# Editing a minibinder against a DUF1871 family protein

An exposed isoleucine on a helix, with tyrosines close by, marked the centre of the site on the target, a DUF1871 family protein from Thermaceae. All structures and outcomes here were computed predictions, and no binding was measured.

Target sequence: MQDLAAQVQTYLQIYDPLGLGELAPPEQLYGPVVAEIVEQLALVRSAEEAAQAIHRVLYLAYGNQAGSVRNYAELGRDLFRLFQQDA

Starting minibinder, 78 residues: SEEEEDRLIERLLREADAAGRREGKPEARVAFLEEVIFGNGFSAKFIRKLFRAMLRRSPKLQSDILALYQRVLARRAQ

Predicted structure:
Amino acid sequence: MQDLAAQVQTYLQIYDPLGLGELAPPEQLYGPVVAEIVEQLALVRSAEEAAQAIHRVLYLAYGNQAGSVRNYAELGRDLFRLFQQDA
Amino acid sequence: SEEEEDRLIERLLREADAAGRREGKPEARVAFLEEVIFGNGFSAKFIRKLFRAMLRRSPKLQSDILALYQRVLARRAQ
């Protein structure tokens, strides 16, 4: 699996920031937001900006269930690193 | 308990590191964890917790770790 969108979706499934894994199998999760997250992550310049972008996309799609941006620090750091490797 | 899970995860990651040192290659770490995961009945929640710890500990192996997670999902879907 070397496709960037698939890697982003896998990270979202592993981190499961919305806690959706209790409601559905992880492989069914987050598909609708992956493309927008990939687009936003191509524009960020830091891990903090990545966390903010991921949170914003999830907040717009799922509302308050996205929770606090503070909960996105690790996911943002990991996905920023991923995009630095592919950039 | 959560403390017991944390101790188990730390032990598994240390054992994976030892496997990598014995074989002289970092991908042996992932192969060790694959055997443990498929040989045990861990919950989906624990598996995600384990994978978050794997990604934090070994960021240079992220592609191998993500590929493993997808294999775990595929096997559990059968």

The binder faced the target with its third and fourth helices, surrounding that isoleucine, I14, with R48, F51, R52, L55 and Y69. Every edit below was made to the binder, and the starting design was the first running best.

## 1. R56K

R56, on helix 3, formed a salt bridge with target E74. With R56K the design ranked about the same, and the edit was not kept. Lysine made the same bridge, suggesting that either long, positive side chain could serve.

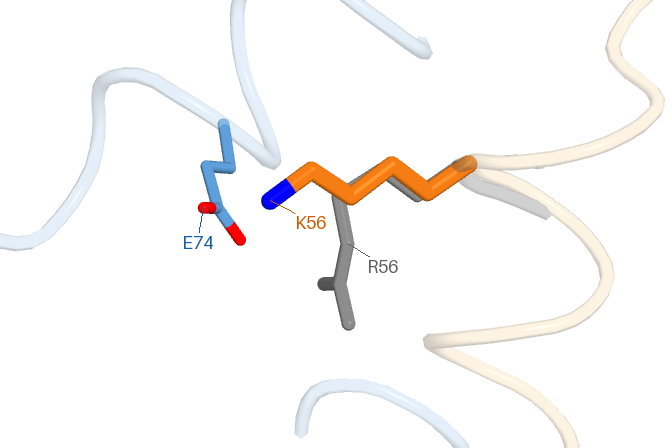
R56K beside target E74, with the old side chain in gray, the new one in orange and the target in blue. Each close-up shows one of several predicted models, with close polar atoms joined by dashes; some don't hold up in repeat predictions, and the text doesn't count them.

## 2. Y69I

Y69I replaced a helix 4 tyrosine that lay against target T10 and I14. The design was predicted to bind far worse and was dropped. No reliable pose emerged; a short, branched side chain may have been a poor substitute for the broad ring.

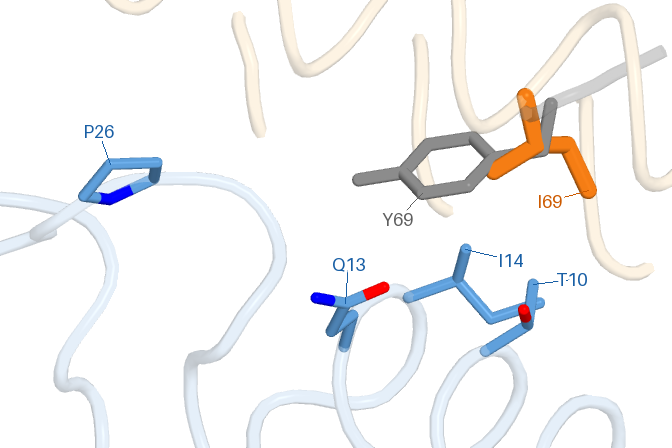
Y69I with target T10, Q13, I14 and P26.

## 3. Q62A

Q62A shortened a helix 4 glutamine that hydrogen-bonded to target Y11 and Q85. The edit was predicted to be helpful, and this design became the running best. Alanine only grazed target Y11, so new contacts did not explain the gain. It may have steadied the helix, while the lost hydrogen bonds may have offered little over bonds to water.

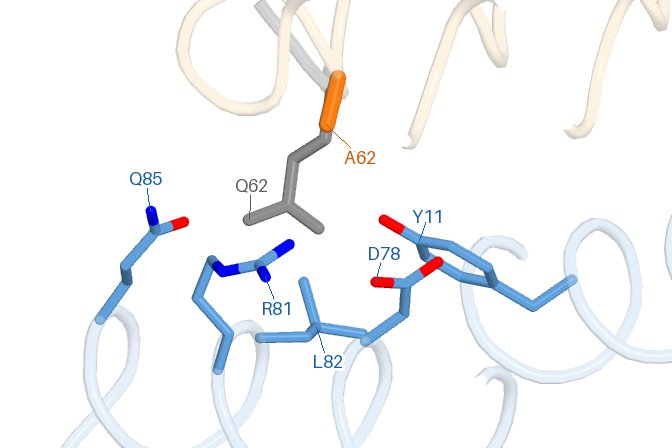
Q62A with target Y11, D78, R81, L82 and Q85.

## 4. L66F

L66, on helix 4, nestled against target Q7, T10 and Y11. L66F ranked far worse and was discarded. The binder adopted a different pose, with the phenylalanine on target Q13 and I14, which suggested that the ring did not fit the leucine's place.

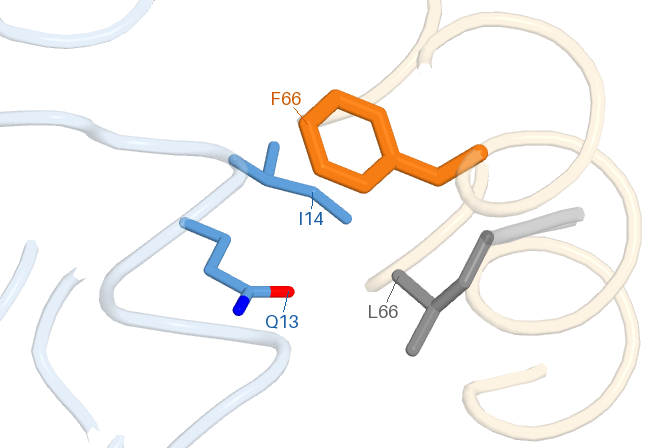
L66F with target Q13 and I14, the old binder overlaid on the new pose.

## 5. R48E, F51I and L55Y

This design combined R48E, F51I and L55Y on helix 3. Each original residue touched target I14; R48 also paired with target D16, and L55 reached target Y11. The set was predicted to be very harmful and was not kept. The binder could not be placed with confidence. Glutamate may have repelled target D16, but the design did not separate the edits.

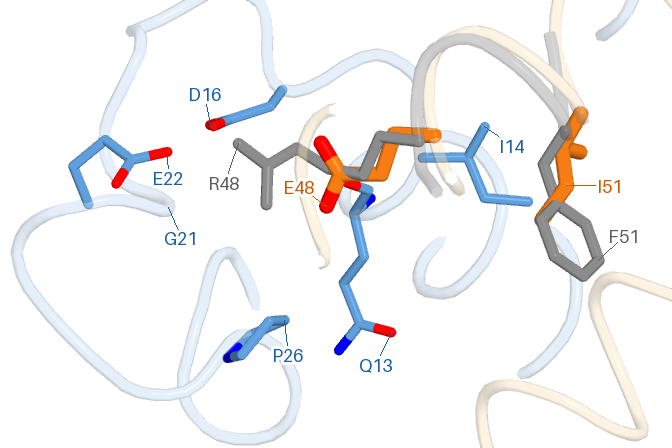
R48E and F51I near target I14, D16 and E22, the variant overlaid on the earlier pose.

## 6. A67E

A67E introduced an acid on helix 4, where alanine had made no lasting contact with the target. It was predicted to strengthen binding and joined Q62A in the running best. The glutamate lay against target M1 and hydrogen-bonded to its backbone, probably because the longer side chain could reach the start of the target chain.

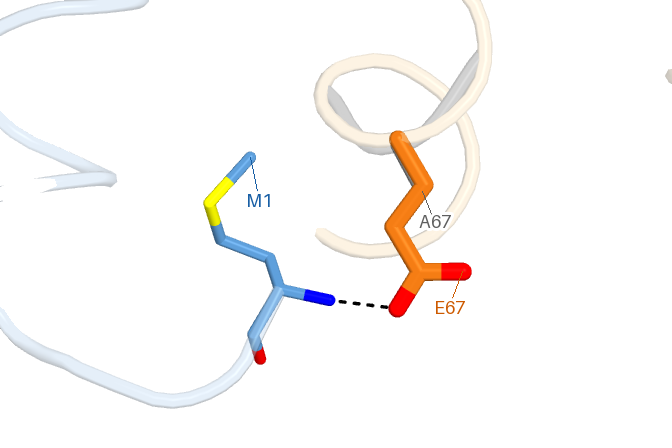
A67E beside target M1.

## 7. R48L, L55I and E67Q

R48L removed the arginine that touched target I14 and D16, L55I reshaped the leucine on target Y11 and I14, and E67Q neutralized the glutamate at target M1. The design ranked far worse, leaving the running best unchanged. It gave no dependable pose. Lost charges or altered branching could each have contributed.

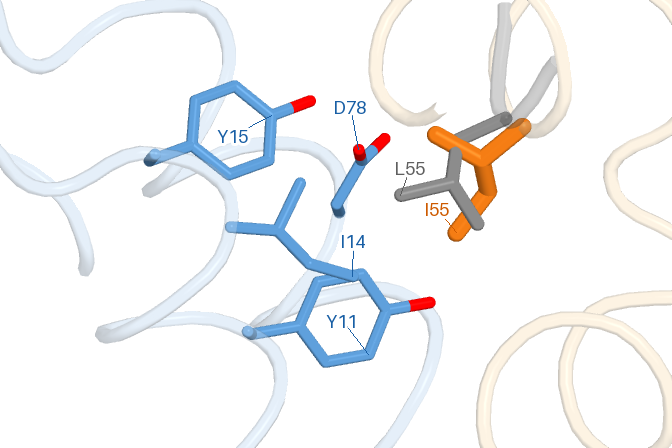
L55I with target Y11, I14, Y15 and D78, the variant overlaid on the earlier pose.

## 8. E23H

E23H changed a helix 1 residue that had no consistent contact with the target. The edit was predicted to be harmless but brought no gain, and E23 stayed. Histidine also remained off the interface, the likely reason it mattered so little.

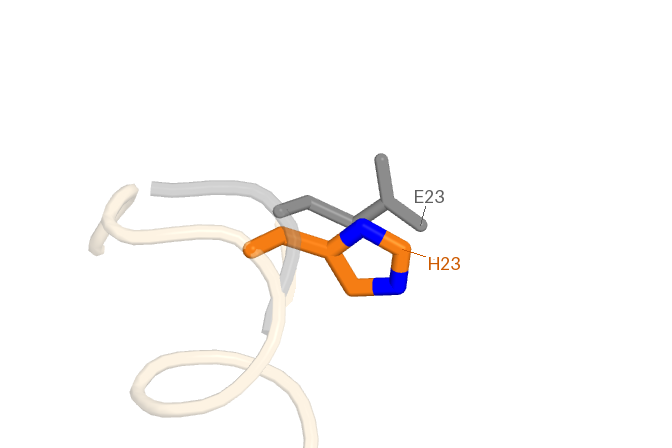
E23H, with no target residue near enough to draw.

## 9. R56K, S63T and L66Y

R56K, S63T and L66Y were made together. R56 had paired with target E74, S63 had brushed target M1, and L66 had rested on target M1, Q7, T10 and Y11. The combination was predicted to weaken binding greatly and was dropped. Its pose was uncertain. L66Y was the leading suspect, since R56K alone had been neutral and another ring at 66 had fared badly, though S63T could not be cleared.

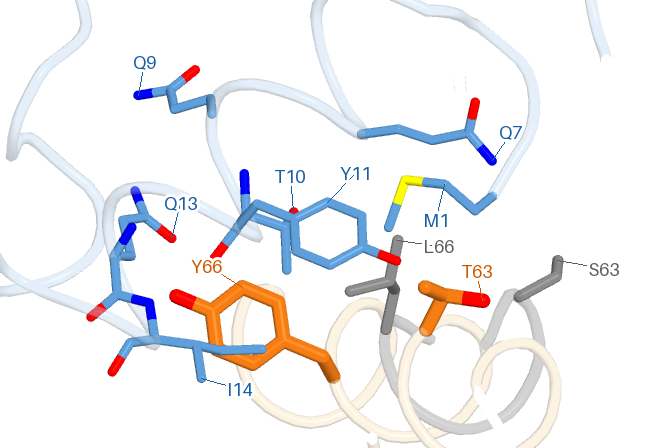
L66Y and S63T near target M1, Q7, T10 and Y11, the variant overlaid on the earlier pose.

## 10. S63P

S63P put proline in helix 4, where serine lightly touched target M1. The design ranked worse, so serine stayed. Proline kept that faint contact, but binder R52 no longer packed against target I14. Its rigid ring and missing backbone hydrogen may have disturbed how the helices sat.

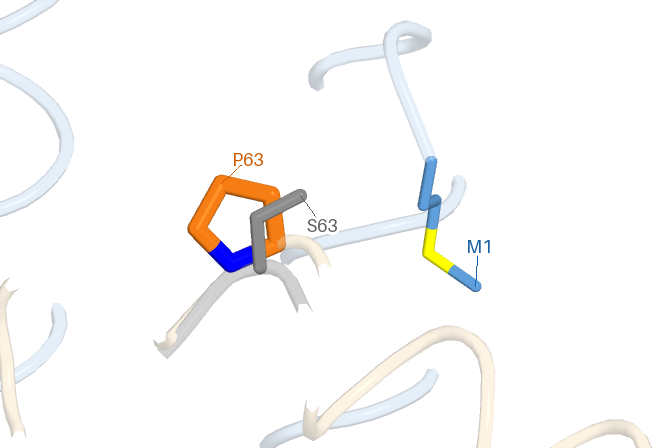
S63P beside target M1.

## 11. A62D, E67M and Y69I

A62D, E67M and Y69I altered helix 4, where A62 grazed target Y11, E67 held target M1, and Y69 covered target T10 and I14. The edits were predicted to destabilize the complex severely, and none was kept.

In a shifted pose, I69 still met target T10 and I14, but D62 and M67 had no stable partners. Binder R48 traded its packing on target I14 and its bridge to target D16 for hydrogen bonds to the target backbone at Q13 and I14. Binder R52 lost its hydrogen bond to target I14, while the backbone of binder R56 gained one to target R81. Y69I had been very harmful alone and may have accounted for much of the decline.

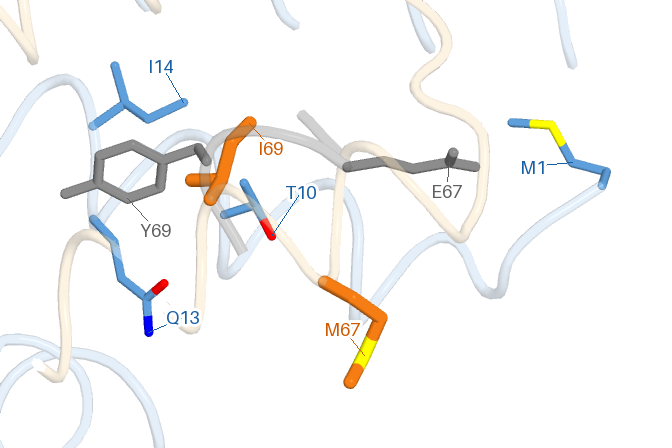
Y69I and E67M with target M1, T10, Q13 and I14.

## 12. R48K, L66K and Q70L

R48K changed the arginine at target I14 and D16, L66K added charge against target M1, Q7, T10 and Y11, and Q70L replaced a glutamine hydrogen-bonded to target T10 and Q13. The design was predicted to bind far worse and was set aside.

The binder shifted: K48 only skimmed target I14, Y15 and D16, K66 touched target T10 and hydrogen-bonded to Q13, and L70 met target P26. Binder R52 let go of target I14, and binder Y69 of target T10. Binder R56 gained a bridge to target D78 but approached the like-charged target R77. A charge in leucine's packed position plausibly drove the shift, although no edit was isolated.

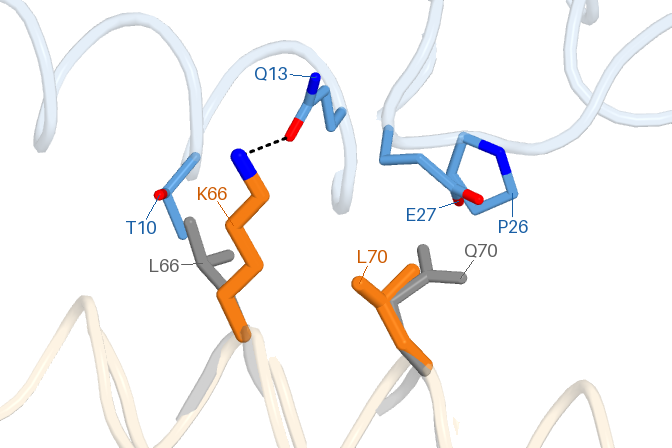
L66K and Q70L with target T10, Q13, P26 and E27, the old binder overlaid on the new pose.

## 13. L55M

L55M exchanged the leucine on target Y11 and I14 for a longer, unbranched side chain. It ranked far worse and was not kept. Methionine met target Q7, T10 and Y11 in a different pose, suggesting that this position depended on shape as well as hydrophobicity.

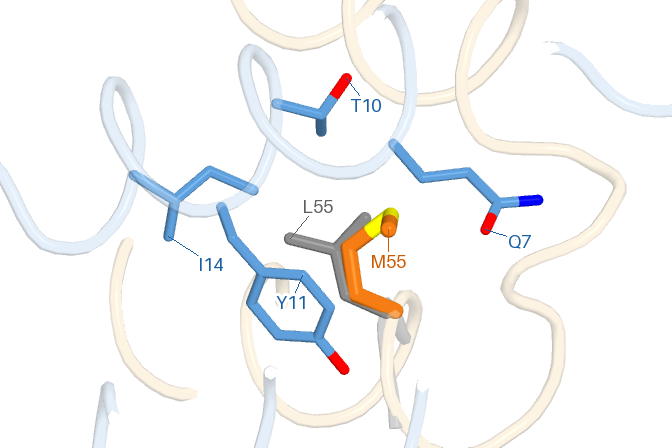
L55M with target Q7, T10, Y11 and I14, the old binder overlaid on the new pose.

## 14. L55Y

L55Y, now alone, put a ring in place of the same leucine beside target Y11 and I14. The edit was predicted to be very harmful, and leucine stayed. No convincing pose was found. Tyrosine, like methionine, probably could not reproduce leucine's fit, and this edit could have sufficed for the outcome of design 5.

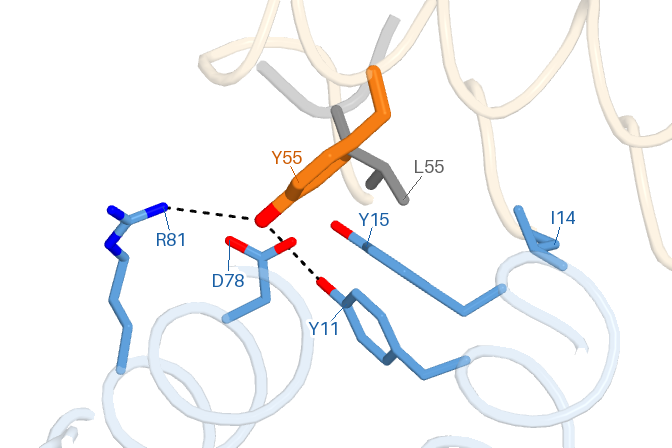
L55Y with target Y11, I14, Y15, D78 and R81.

## 15. F42W, F51H and S58W

F42W and S58W changed loop residues with no persistent target contact, while F51H changed a helix 3 ring lying on target I14. The design was predicted to bind better and became the running best, with Q62A and A67E retained. Histidine still lay on target I14, and neither tryptophan engaged the target steadily. These contacts did not explain the gain, and no single edit could be credited.

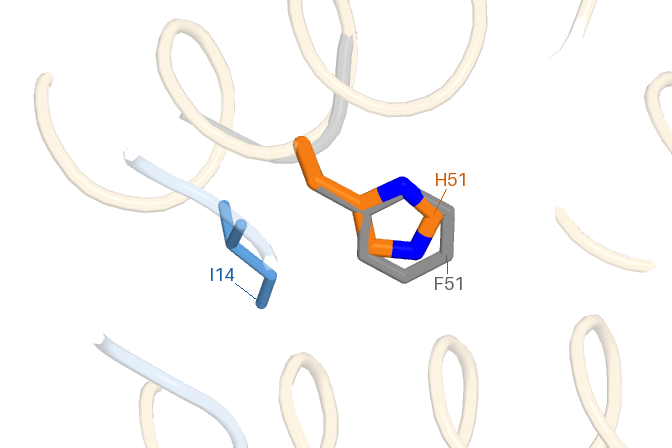
F51H beside target I14.

## 16. L66I, Q70L and L73Y

L66I, Q70L and L73Y ran along helix 4, where L66 sat on target Q7, T10 and Y11, Q70 hydrogen-bonded to target T10, and L73 leaned on target P26. The design ranked far worse and was dropped. I66 no longer reached target Q7, L70 touched target T10 without the hydrogen bond, and Y73 merely brushed target E27. Binder R48 also lost a salt bridge it had been making with target E22. Several small losses may have added up.

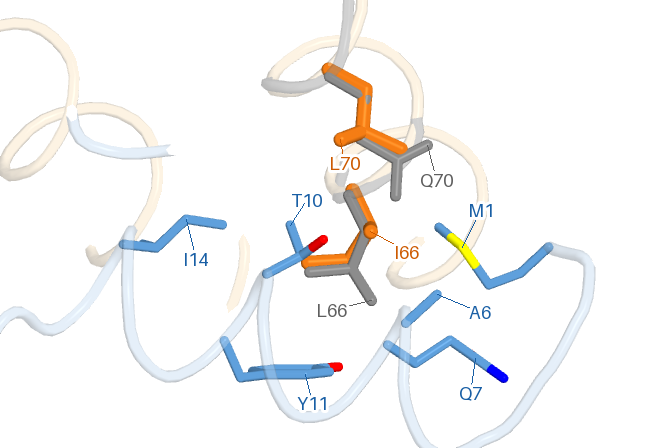
L66I and Q70L near target Q7, T10, Y11 and I14.

## 17. L66F

L66F was made again, now in the updated running best, where leucine still contacted target Q7, T10 and Y11. It was predicted to weaken binding sharply and was rejected. This time no trustworthy pose emerged; the intervening edits had apparently made no room for a ring.

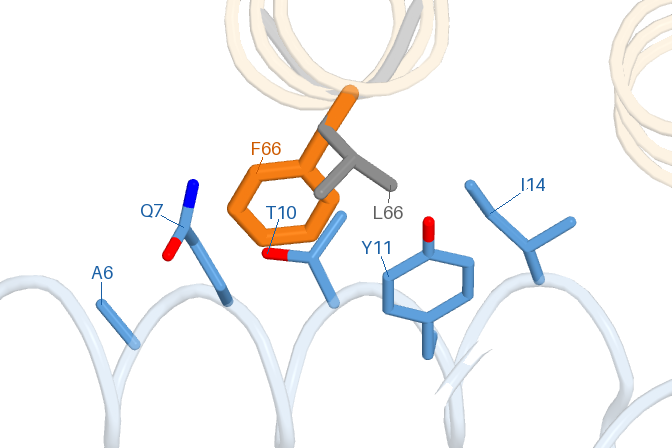
L66F near target Q7, T10 and Y11, the variant overlaid on the earlier pose.

## The final design

Design 15 was the overall best, carrying F42W, F51H, S58W, Q62A and A67E. It ranked far better than the start, and its interface was predicted with confidence.

Final sequence: SEEEEDRLIERLLREADAAGRREGKPEARVAFLEEVIFGNGWSAKFIRKLHRAMLRRWPKLASDILELYQRVLARRAQ

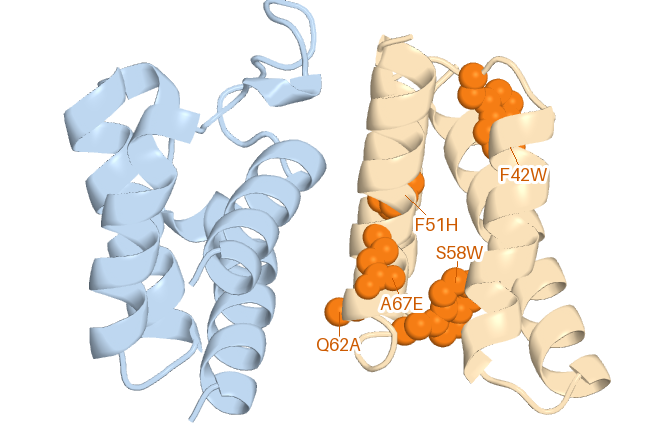
The final complex, with the target in pale blue, the binder in pale orange and side chains that differ from the start as orange spheres.

## What this target wanted from a binder

The predictions favored closely fitted packing on the target helix bearing Q7, T10, Y11 and I14. On the binder, that meant leucine at 55 and 66 and tyrosine at 69. Every design that changed one of these ranked far worse, including single edits at each. Position 51 covered target I14 with either a phenylalanine or a histidine ring.

Around that core, the favored design had binder R48 paired with target D16 and E22, R52 hydrogen-bonded to the backbone of target I14, Q70 bonded to target T10, and L73 resting on target P26, though none of these was edited alone. Single edits supported arginine or lysine at 56 opposite target E74, a small alanine at 62, and glutamate at 67 to reach target M1.

The predictions argued against proline at 63, against trading the ring at 69 for isoleucine, and against aromatic rings at 55 or 66. Even methionine ranked far worse at 55, so they favored preserving the shape of the core side chains and making changes around them.